# Mutating a nanobody against a Chloroflexota hydrolase-like protein

The target was a KANL3/Tex30 alpha/beta hydrolase-like domain-containing protein from unclassified Chloroflexota, or possibly one domain of it. The site combined a helical surface with neighboring strand and loop residues, and the binder was a 124-residue nanobody.

Target sequence: MVGGHSYGGRVASLSAAGAGTNAHGPGRAYAGLVCLSYPLHRPGAPETAVARTAHWPGIACPALLLSGTSDPFARIELLEGAMPLLPGGRLVTYPRLGHTLKPVMADALDRVAAFLAELDAAGMT

Starting nanobody: QVQLQESGGGLVQAGGSLRLSCAASEHTEDIVAYGWFRQAPGKEREFVAAINWNDDITYYADSVKGRFTISRDNAKRTQYLQMSSLKPEDTAVYYCAALARERYGDHYYSETYWGQGTQVTVSS

Structure prediction before any mutation:
């Protein structure tokens, strides 16, 4: 299991992509990936999203992303448009929240806990 | 429930072209992105292309850049993959994908729905 908030989540996703590219057949290095407020692009520079998602197709494990819809580091349209790059990607978004999820952290952690329970039930942890 | 149906696959000579289509059924979810994946025999499913619903921001696998073009027609709930300069290594089952979003109380939840696949075979 690997994950993080913001930059830490991006570092975790790079690690998950490297582990996935080493697998033959069903092998994997991580049971899942969780990213809170993935920094999809620089504010005001939405084109940087392409580089910051280039490794996403190599992430073979289930992935849960949680973001606010007003995050200047992840325009919601671009984030949703990039999600198909993740074969096992799932997305939770919170209306009108920015880069921090503090106002909804209890719910965000409930979504993470449910995701981890699903992975555990599937024998992936 | 979003249901997706691919069409346009078939047999083509190397250097040829094909256009794949993927139509979404009538549905209650909001489709917010489209994509294509492919799976060759004995290999894992790999990403090909993606496009969002609201603009023309596109993503392509390096192996298809400059040869394949993804597009959409929102009025028809349909996406397309124009494949040009086809190579034998493009031979695969091609799957369309759509990210569908629903509201759940204080948040939205999105996941990807898949079509059944269409075979593309590129002969030497």
């Amino acid at each position: 299991m690997v994950g993080g908030h913001s930059y830490g989540g991006r570092v975790a996703s790079l690690s998950a992509a490297g582990a996935g590219t080493n697998a033959h057949g069903p092998g994997r290095a991580y049971a899942g990936l969780v990213c809170l407020s993935y920094p999809l692009h620089r504010p005001g520079a939405p084109e940087t999203a392409v580089a910051r998602t280039a490794h996403w197709p190599g992430i073979a494990c289930p992935a849960l992303l949680l973001s606010g819809t007003s995050d200047p580091f992840a325009r919601i349209e671009l984030l949703e448009g990039a999600m198909p790059l993740l074969p096992g990607g799932r997305l939770v978004t919170y209306p009108r929240l920015g880069h921090t999820l503090k106002p909804v952290m209890a719910d965000a952690l409930d979504r993470v806990a449910a995701f981890l329970a699903e992975l555990d039930a599937a024998g992936m942890t | 429930q979003v249901q997706l149906q691919e069409s346009g696959g078939g047999l083509v000579q190397a250097g040829g072209s094909l256009r794949l289509s993927c139509a979404a059924s009538e549905h209650t979810e909001d489709i917010v992105a489209y994509g294509w994946f492919r799976q060759a025999p004995g290999k894992e499913r790999e990403f090909v292309a993606a496009i969002n619903w609201n603009d023309d921001i596109t993503y392509y696998a390096d192996s298809v850049k400059g040869r394949f073009t993804i597009s959409r027609d929102n009025a028809k709930r349909t996406q397309y993959l124009q494949m040009s300069s086809l190579k034998p290594e493009d031979t695969a089952v091609y799957y369309c994908a759509a990210l569908a979003r629903e509201r759940y109380g204080d948040h939205y939840y999105s996941e990807t729905y898949w079509g059944q696949g269409t075979q593309v075979t590129v002969s030497s």

Every structure and effect described here was computed, and none was measured. Numbering runs sequentially along each chain and follows no antibody scheme.

At the start, the binder's A33, F37 and A50 gathered around target P84, and its R101 formed a salt bridge with target E80. In the binder's CDR3 loop, Y108 and S110 made backbone hydrogen bonds to target strand residues T93 and L91. Each step mutated the baseline, the best design so far.

## Step 1: D to G at position 106, H to Y at 107, E to R at 111

Computed binding went up, and these mutations entered the baseline. Binder Y107 kept the histidine's contacts with target V92, Y94 and R111 and added a hydrogen bond to that arginine. Binder positions 106 and 111 only grazed the target before and after. The new bond may have helped, but its effect was not isolated.

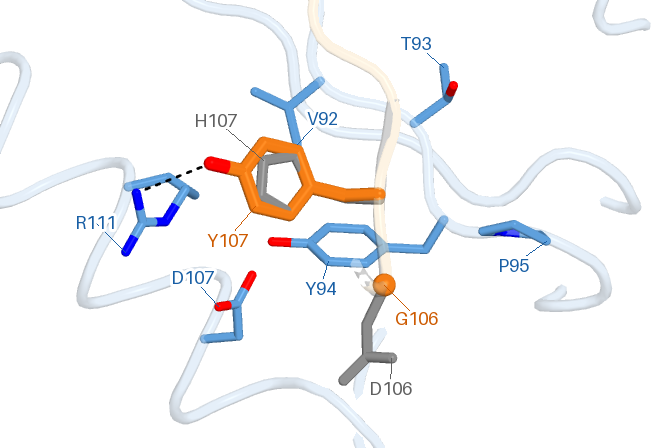
H to Y at 107 and D to G at 106 near target V92, Y94 and R111, with old side chains gray, new ones orange and target residues blue. In every panel, a dashed line is a polar contact in that particular model; the text follows the consensus of the predictions, so the two can differ.

## Step 2: R to L at position 101

The calculation strongly disfavored this mutation. Leucine lay against target E80 and M83 but could not replace the salt bridge to E80. The nanobody moved, and its A33 and F37 lost target P84. The target's carboxylate probably needed a polar partner.

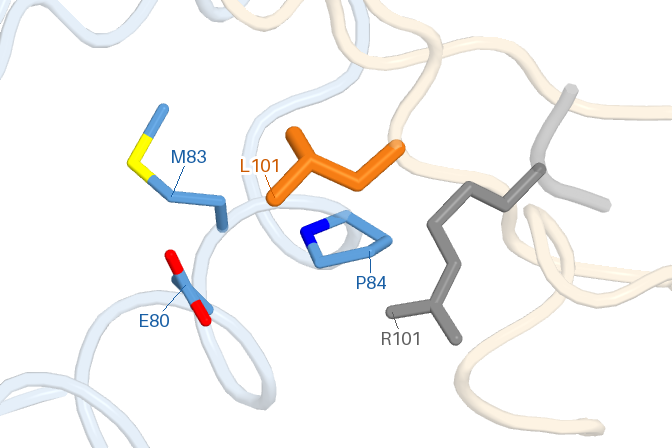
R to L at 101 near target E80, M83 and P84, with the old binder overlaid on the new pose.

## Step 3: G to Y at position 35, Y to P at 59, R to F at 101

Computed binding fell sharply. Previously, binder G35 had skimmed target P84, binder Y59 had hydrogen-bonded to the backbone of target L78, and binder R101 had paired with target E80. Proline and phenylalanine cannot supply those polar interactions, but the variant could not be placed reliably, so its contacts were unknown.

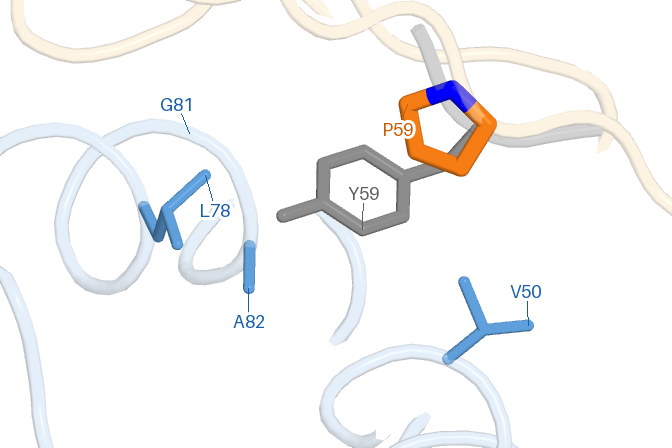
Y to P at 59 near target L78, G81 and A82, with the variant overlaid on the earlier pose.

## Step 4: L to A at position 99, Y to E at 109, S to T at 110

This set was strongly favored by the calculation and became the baseline. Binder A99 touched target P84, whereas leucine had met E80 and M83. Binder E109 gave up the tyrosine's contact with target V92 but formed a salt bridge with R90. Binder T110 kept the backbone bond to target L91 and, with its extra methyl group, also nestled against that residue. No single mutation could be given the credit.

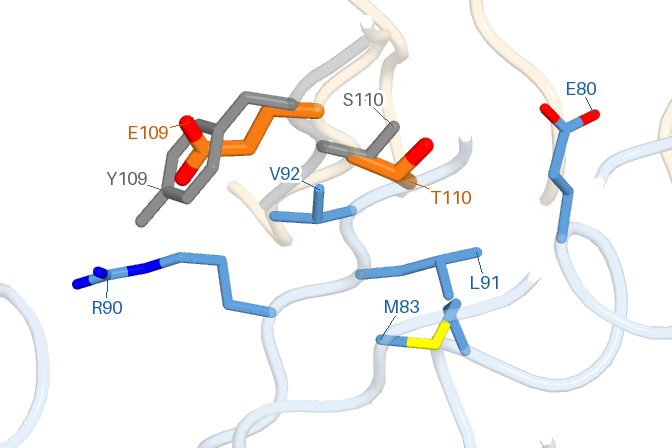
S to T at 110 and Y to E at 109 beside target R90, L91 and V92.

## Step 5: T to L at position 112

Computed binding rose, and the mutation was carried forward. Threonine had only brushed target M83 and G89, while leucine rested on P84 and P87. Binder F37 also regained a contact with target P84 lost in the previous step. Proline rings offer nonpolar surface, which leucine plausibly covered better.

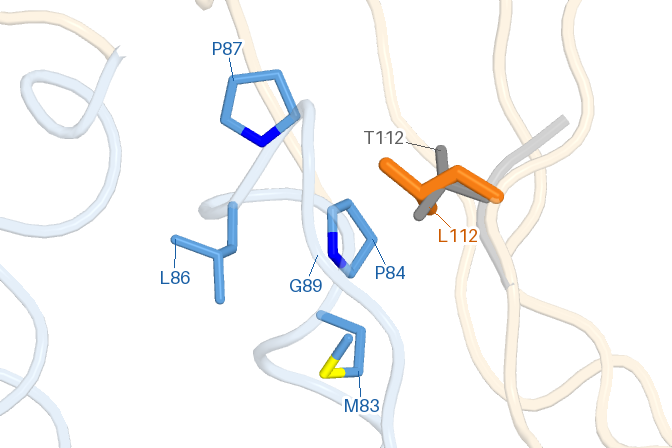
T to L at 112 beside target M83, P84 and P87.

## Step 6: G to R at position 35, R to K at 111, L to V at 112

These mutations sent computed binding steeply down. Binder R35 reached target P84 and bonded to the backbone of G81. Binder K111 kept a positive charge near target R90 without the arginine's packing, and binder V112 traded target P87 for M83. The nanobody shifted, and its A33 lost target G81 and P84, perhaps through crowding by the new arginine.

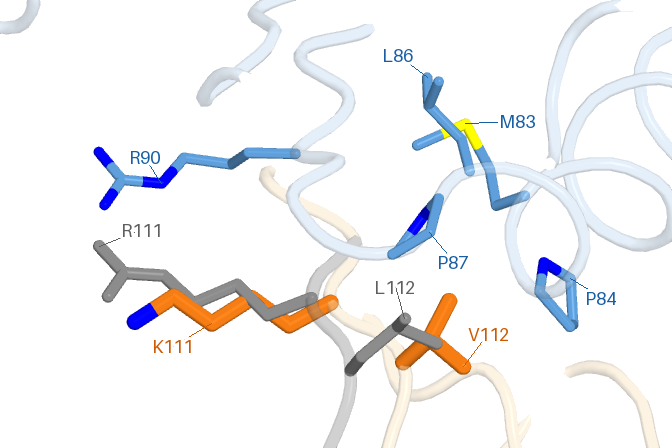
L to V at 112 and R to K at 111 near target P84, P87 and R90.

## Step 7: Y to V at position 59

Computed binding held about level, so the baseline stayed. Valine touched target L85 as tyrosine had in this baseline, although binder N52 lost target G81. The aromatic ring appeared dispensable.

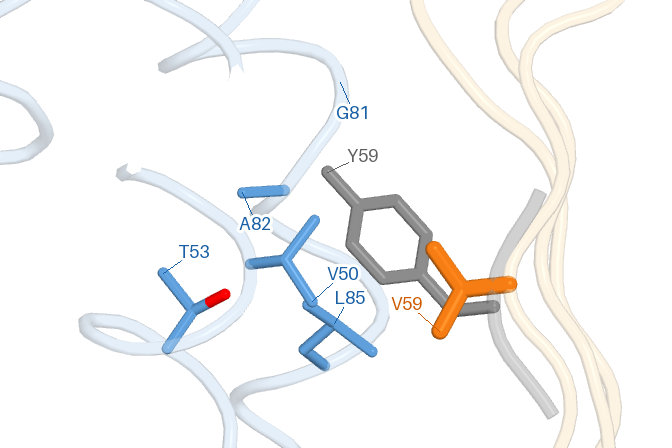
Y to V at 59 near target A82 and L85.

## Step 8: Y to F at position 108

The calculation showed no real preference, and tyrosine was retained. Both residues made the backbone bond to target T93 and leaned on P95, suggesting that the hydroxyl added little.

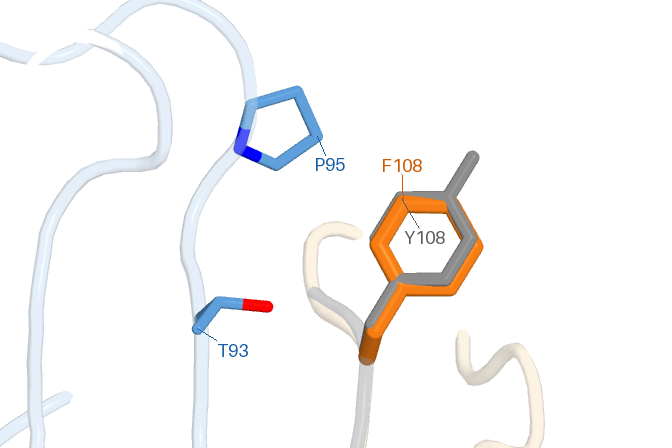
Y to F at 108 beside target T93 and P95.

## Step 9: R to Q at position 101

With computed binding essentially unchanged, the baseline kept arginine. Glutamine replaced the salt bridge to target E80 with a hydrogen bond. Alongside the earlier leucine result, this implied that a hydrogen-bond donor mattered more than a full charge.

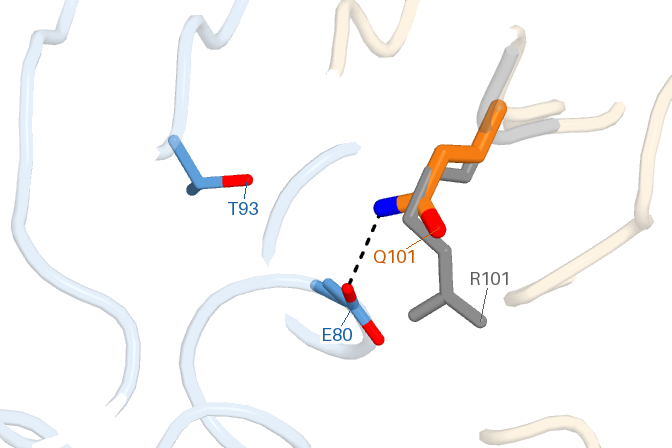
R to Q at 101 near target E80 and T93.

## Step 10: A to E at position 50, Y to L at 59, R to L at 111

The combination was heavily disfavored by the calculation. Binder A50 had sat against target P84, whereas glutamate only skimmed G81 and A82. Neither leucine held a consistent contact, so their predecessors' packing against target L85 and R90 disappeared. A charge beside the largely nonpolar helix surface may have been costly, though it was not tested alone.

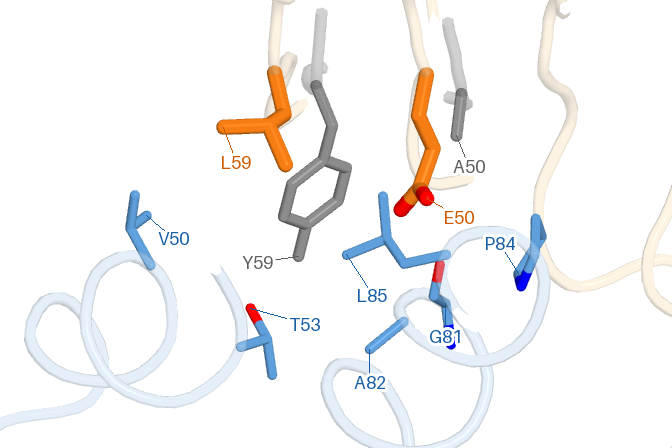
Y to L at 59 and A to E at 50 near target G81, A82, P84 and L85.

## Step 11: A to V at position 33

Computed binding dropped a long way. Valine kept the alanine's contact with target P84 but lost G81, and binder F37, F47 and N52 lost target P87, P57 and G81, respectively. A glycine lets a partner approach a helix closely, and the branched valine probably propped the surfaces apart.

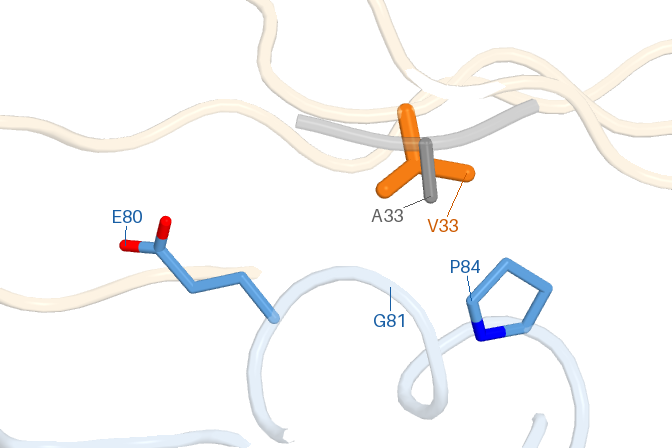
A to V at 33 beside target E80, G81 and P84.

## Step 12: E to I at position 109

The calculation rated this about even, and glutamate stayed. Isoleucine still lay against target R90 without a salt bridge, while binder R111 lost its packing there. The bridge therefore seemed replaceable, a caution against crediting it with the gain in step 4.

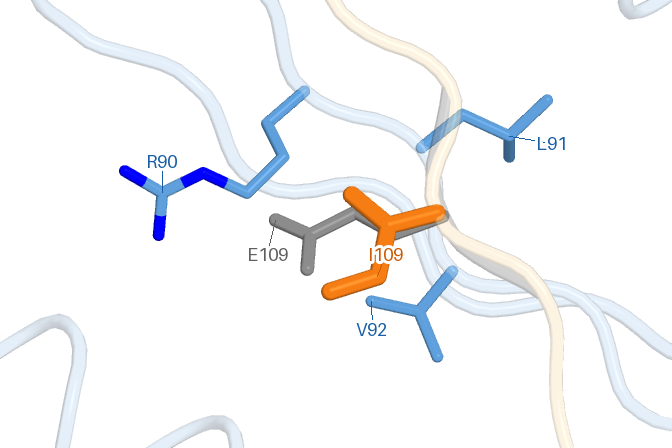
E to I at 109 beside target R90, L91 and V92.

## Step 13: V to I at position 32, Y to M at 59, G to A at 106

Computed binding went down. Binder I32 and M59 preserved contacts with target E80 and L85, respectively, and binder position 106 remained peripheral. Binder N52 lost target G81, but that had also happened without penalty in step 7, so the contacts did not explain the decline.

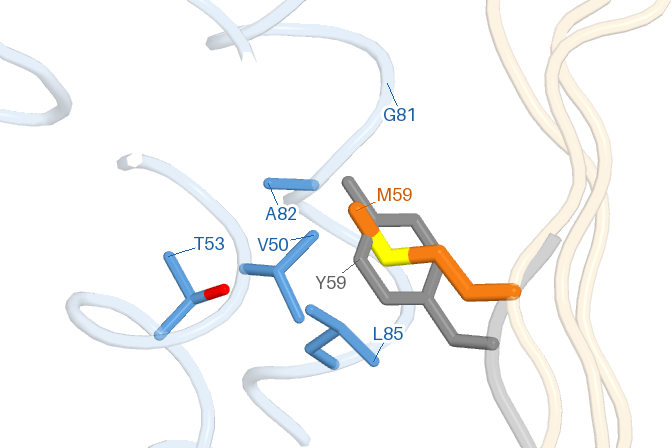
Y to M at 59 near target G81, A82 and L85.

## Step 14: V to A at position 32, Y to G at 59, Y to F at 108

The calculation disfavored this set. Binder A32 and F108 kept their predecessors' contacts, but binder G59 no longer reached target L85, and binder A99 lost target P84. Since the mutation at 108 had been neutral alone, the two shortened side chains were the likelier cause.

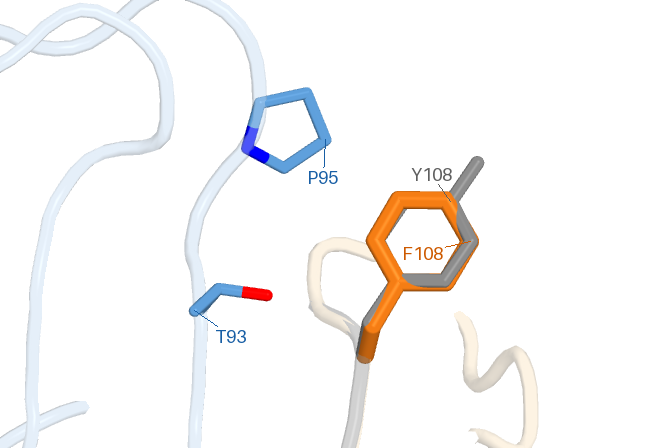
Y to F at 108 near target T93 and P95.

## Step 15: G to S at position 35, R to S at 111, L to R at 112

A large fall in computed binding followed. Binder S35 gained firmer contact with target P84, while binder S111 let go of target R90. Binder R112 hydrogen-bonded to the target backbone at M83, L86 and P87, but binder positions 37, 99 and 112 all lost target P84. The new bonds apparently did not repay the lost packing.

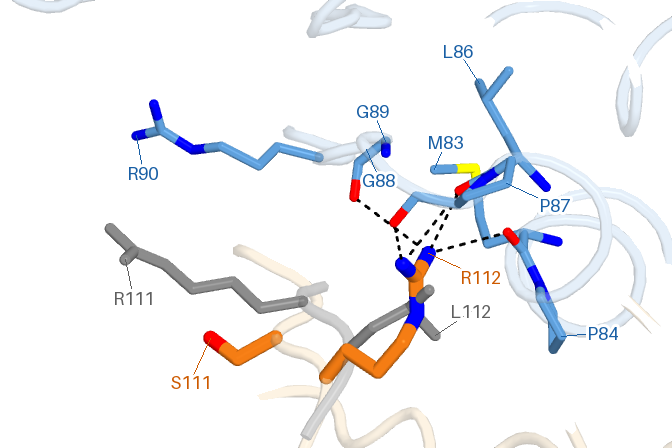
L to R at 112 and R to S at 111 near target M83, P84, P87 and R90.

## The resulting design

The best design was the baseline reached in step 5, carrying the mutations of steps 1, 4 and 5. The calculation strongly favored it over the start and modelled its interface with confidence.

Final nanobody: QVQLQESGGGLVQAGGSLRLSCAASEHTEDIVAYGWFRQAPGKEREFVAAINWNDDITYYADSVKGRFTISRDNAKRTQYLQMSSLKPEDTAVYYCAAAARERYGGYYETRLYWGQGTQVTVSS

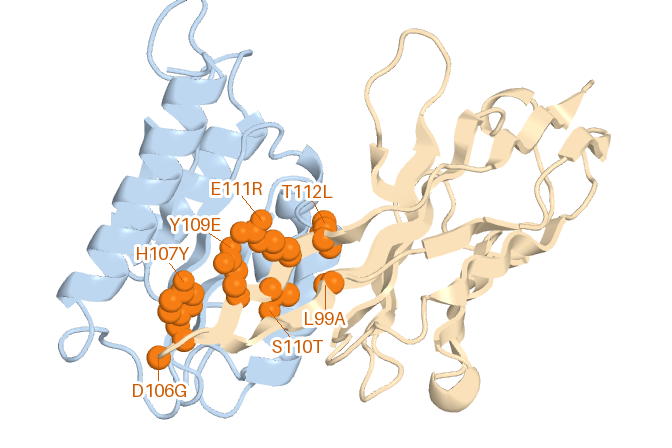
The final complex, with the target pale blue, the binder pale orange and side chains that differ from the start as orange spheres.

## What this target wants from a binder

The predictions favored close nonpolar packing around target G81, P84 and P87. The binder supplied it with alanines at 33, 50 and 99, flanked by the larger F37 and L112. Single mutations supported a small residue at 33, leucine over threonine at 112, and a hydrogen-bond donor, arginine or glutamine, at 101 opposite target E80.

Along the target strand, favored designs kept backbone bonds from binder positions 108 and 110, with binder Y107 bonding to target R111. The binder tolerated tyrosine or phenylalanine at 108, glutamate or isoleucine at 109, and, over the helix, tyrosine or valine at 59.

The predictions argued against added bulk at binder position 33 and a nonpolar residue at 101. Larger residues at 35, glutamate at 50 and arginine at 112 also looked worth avoiding, although they were disfavored only in combination with other mutations.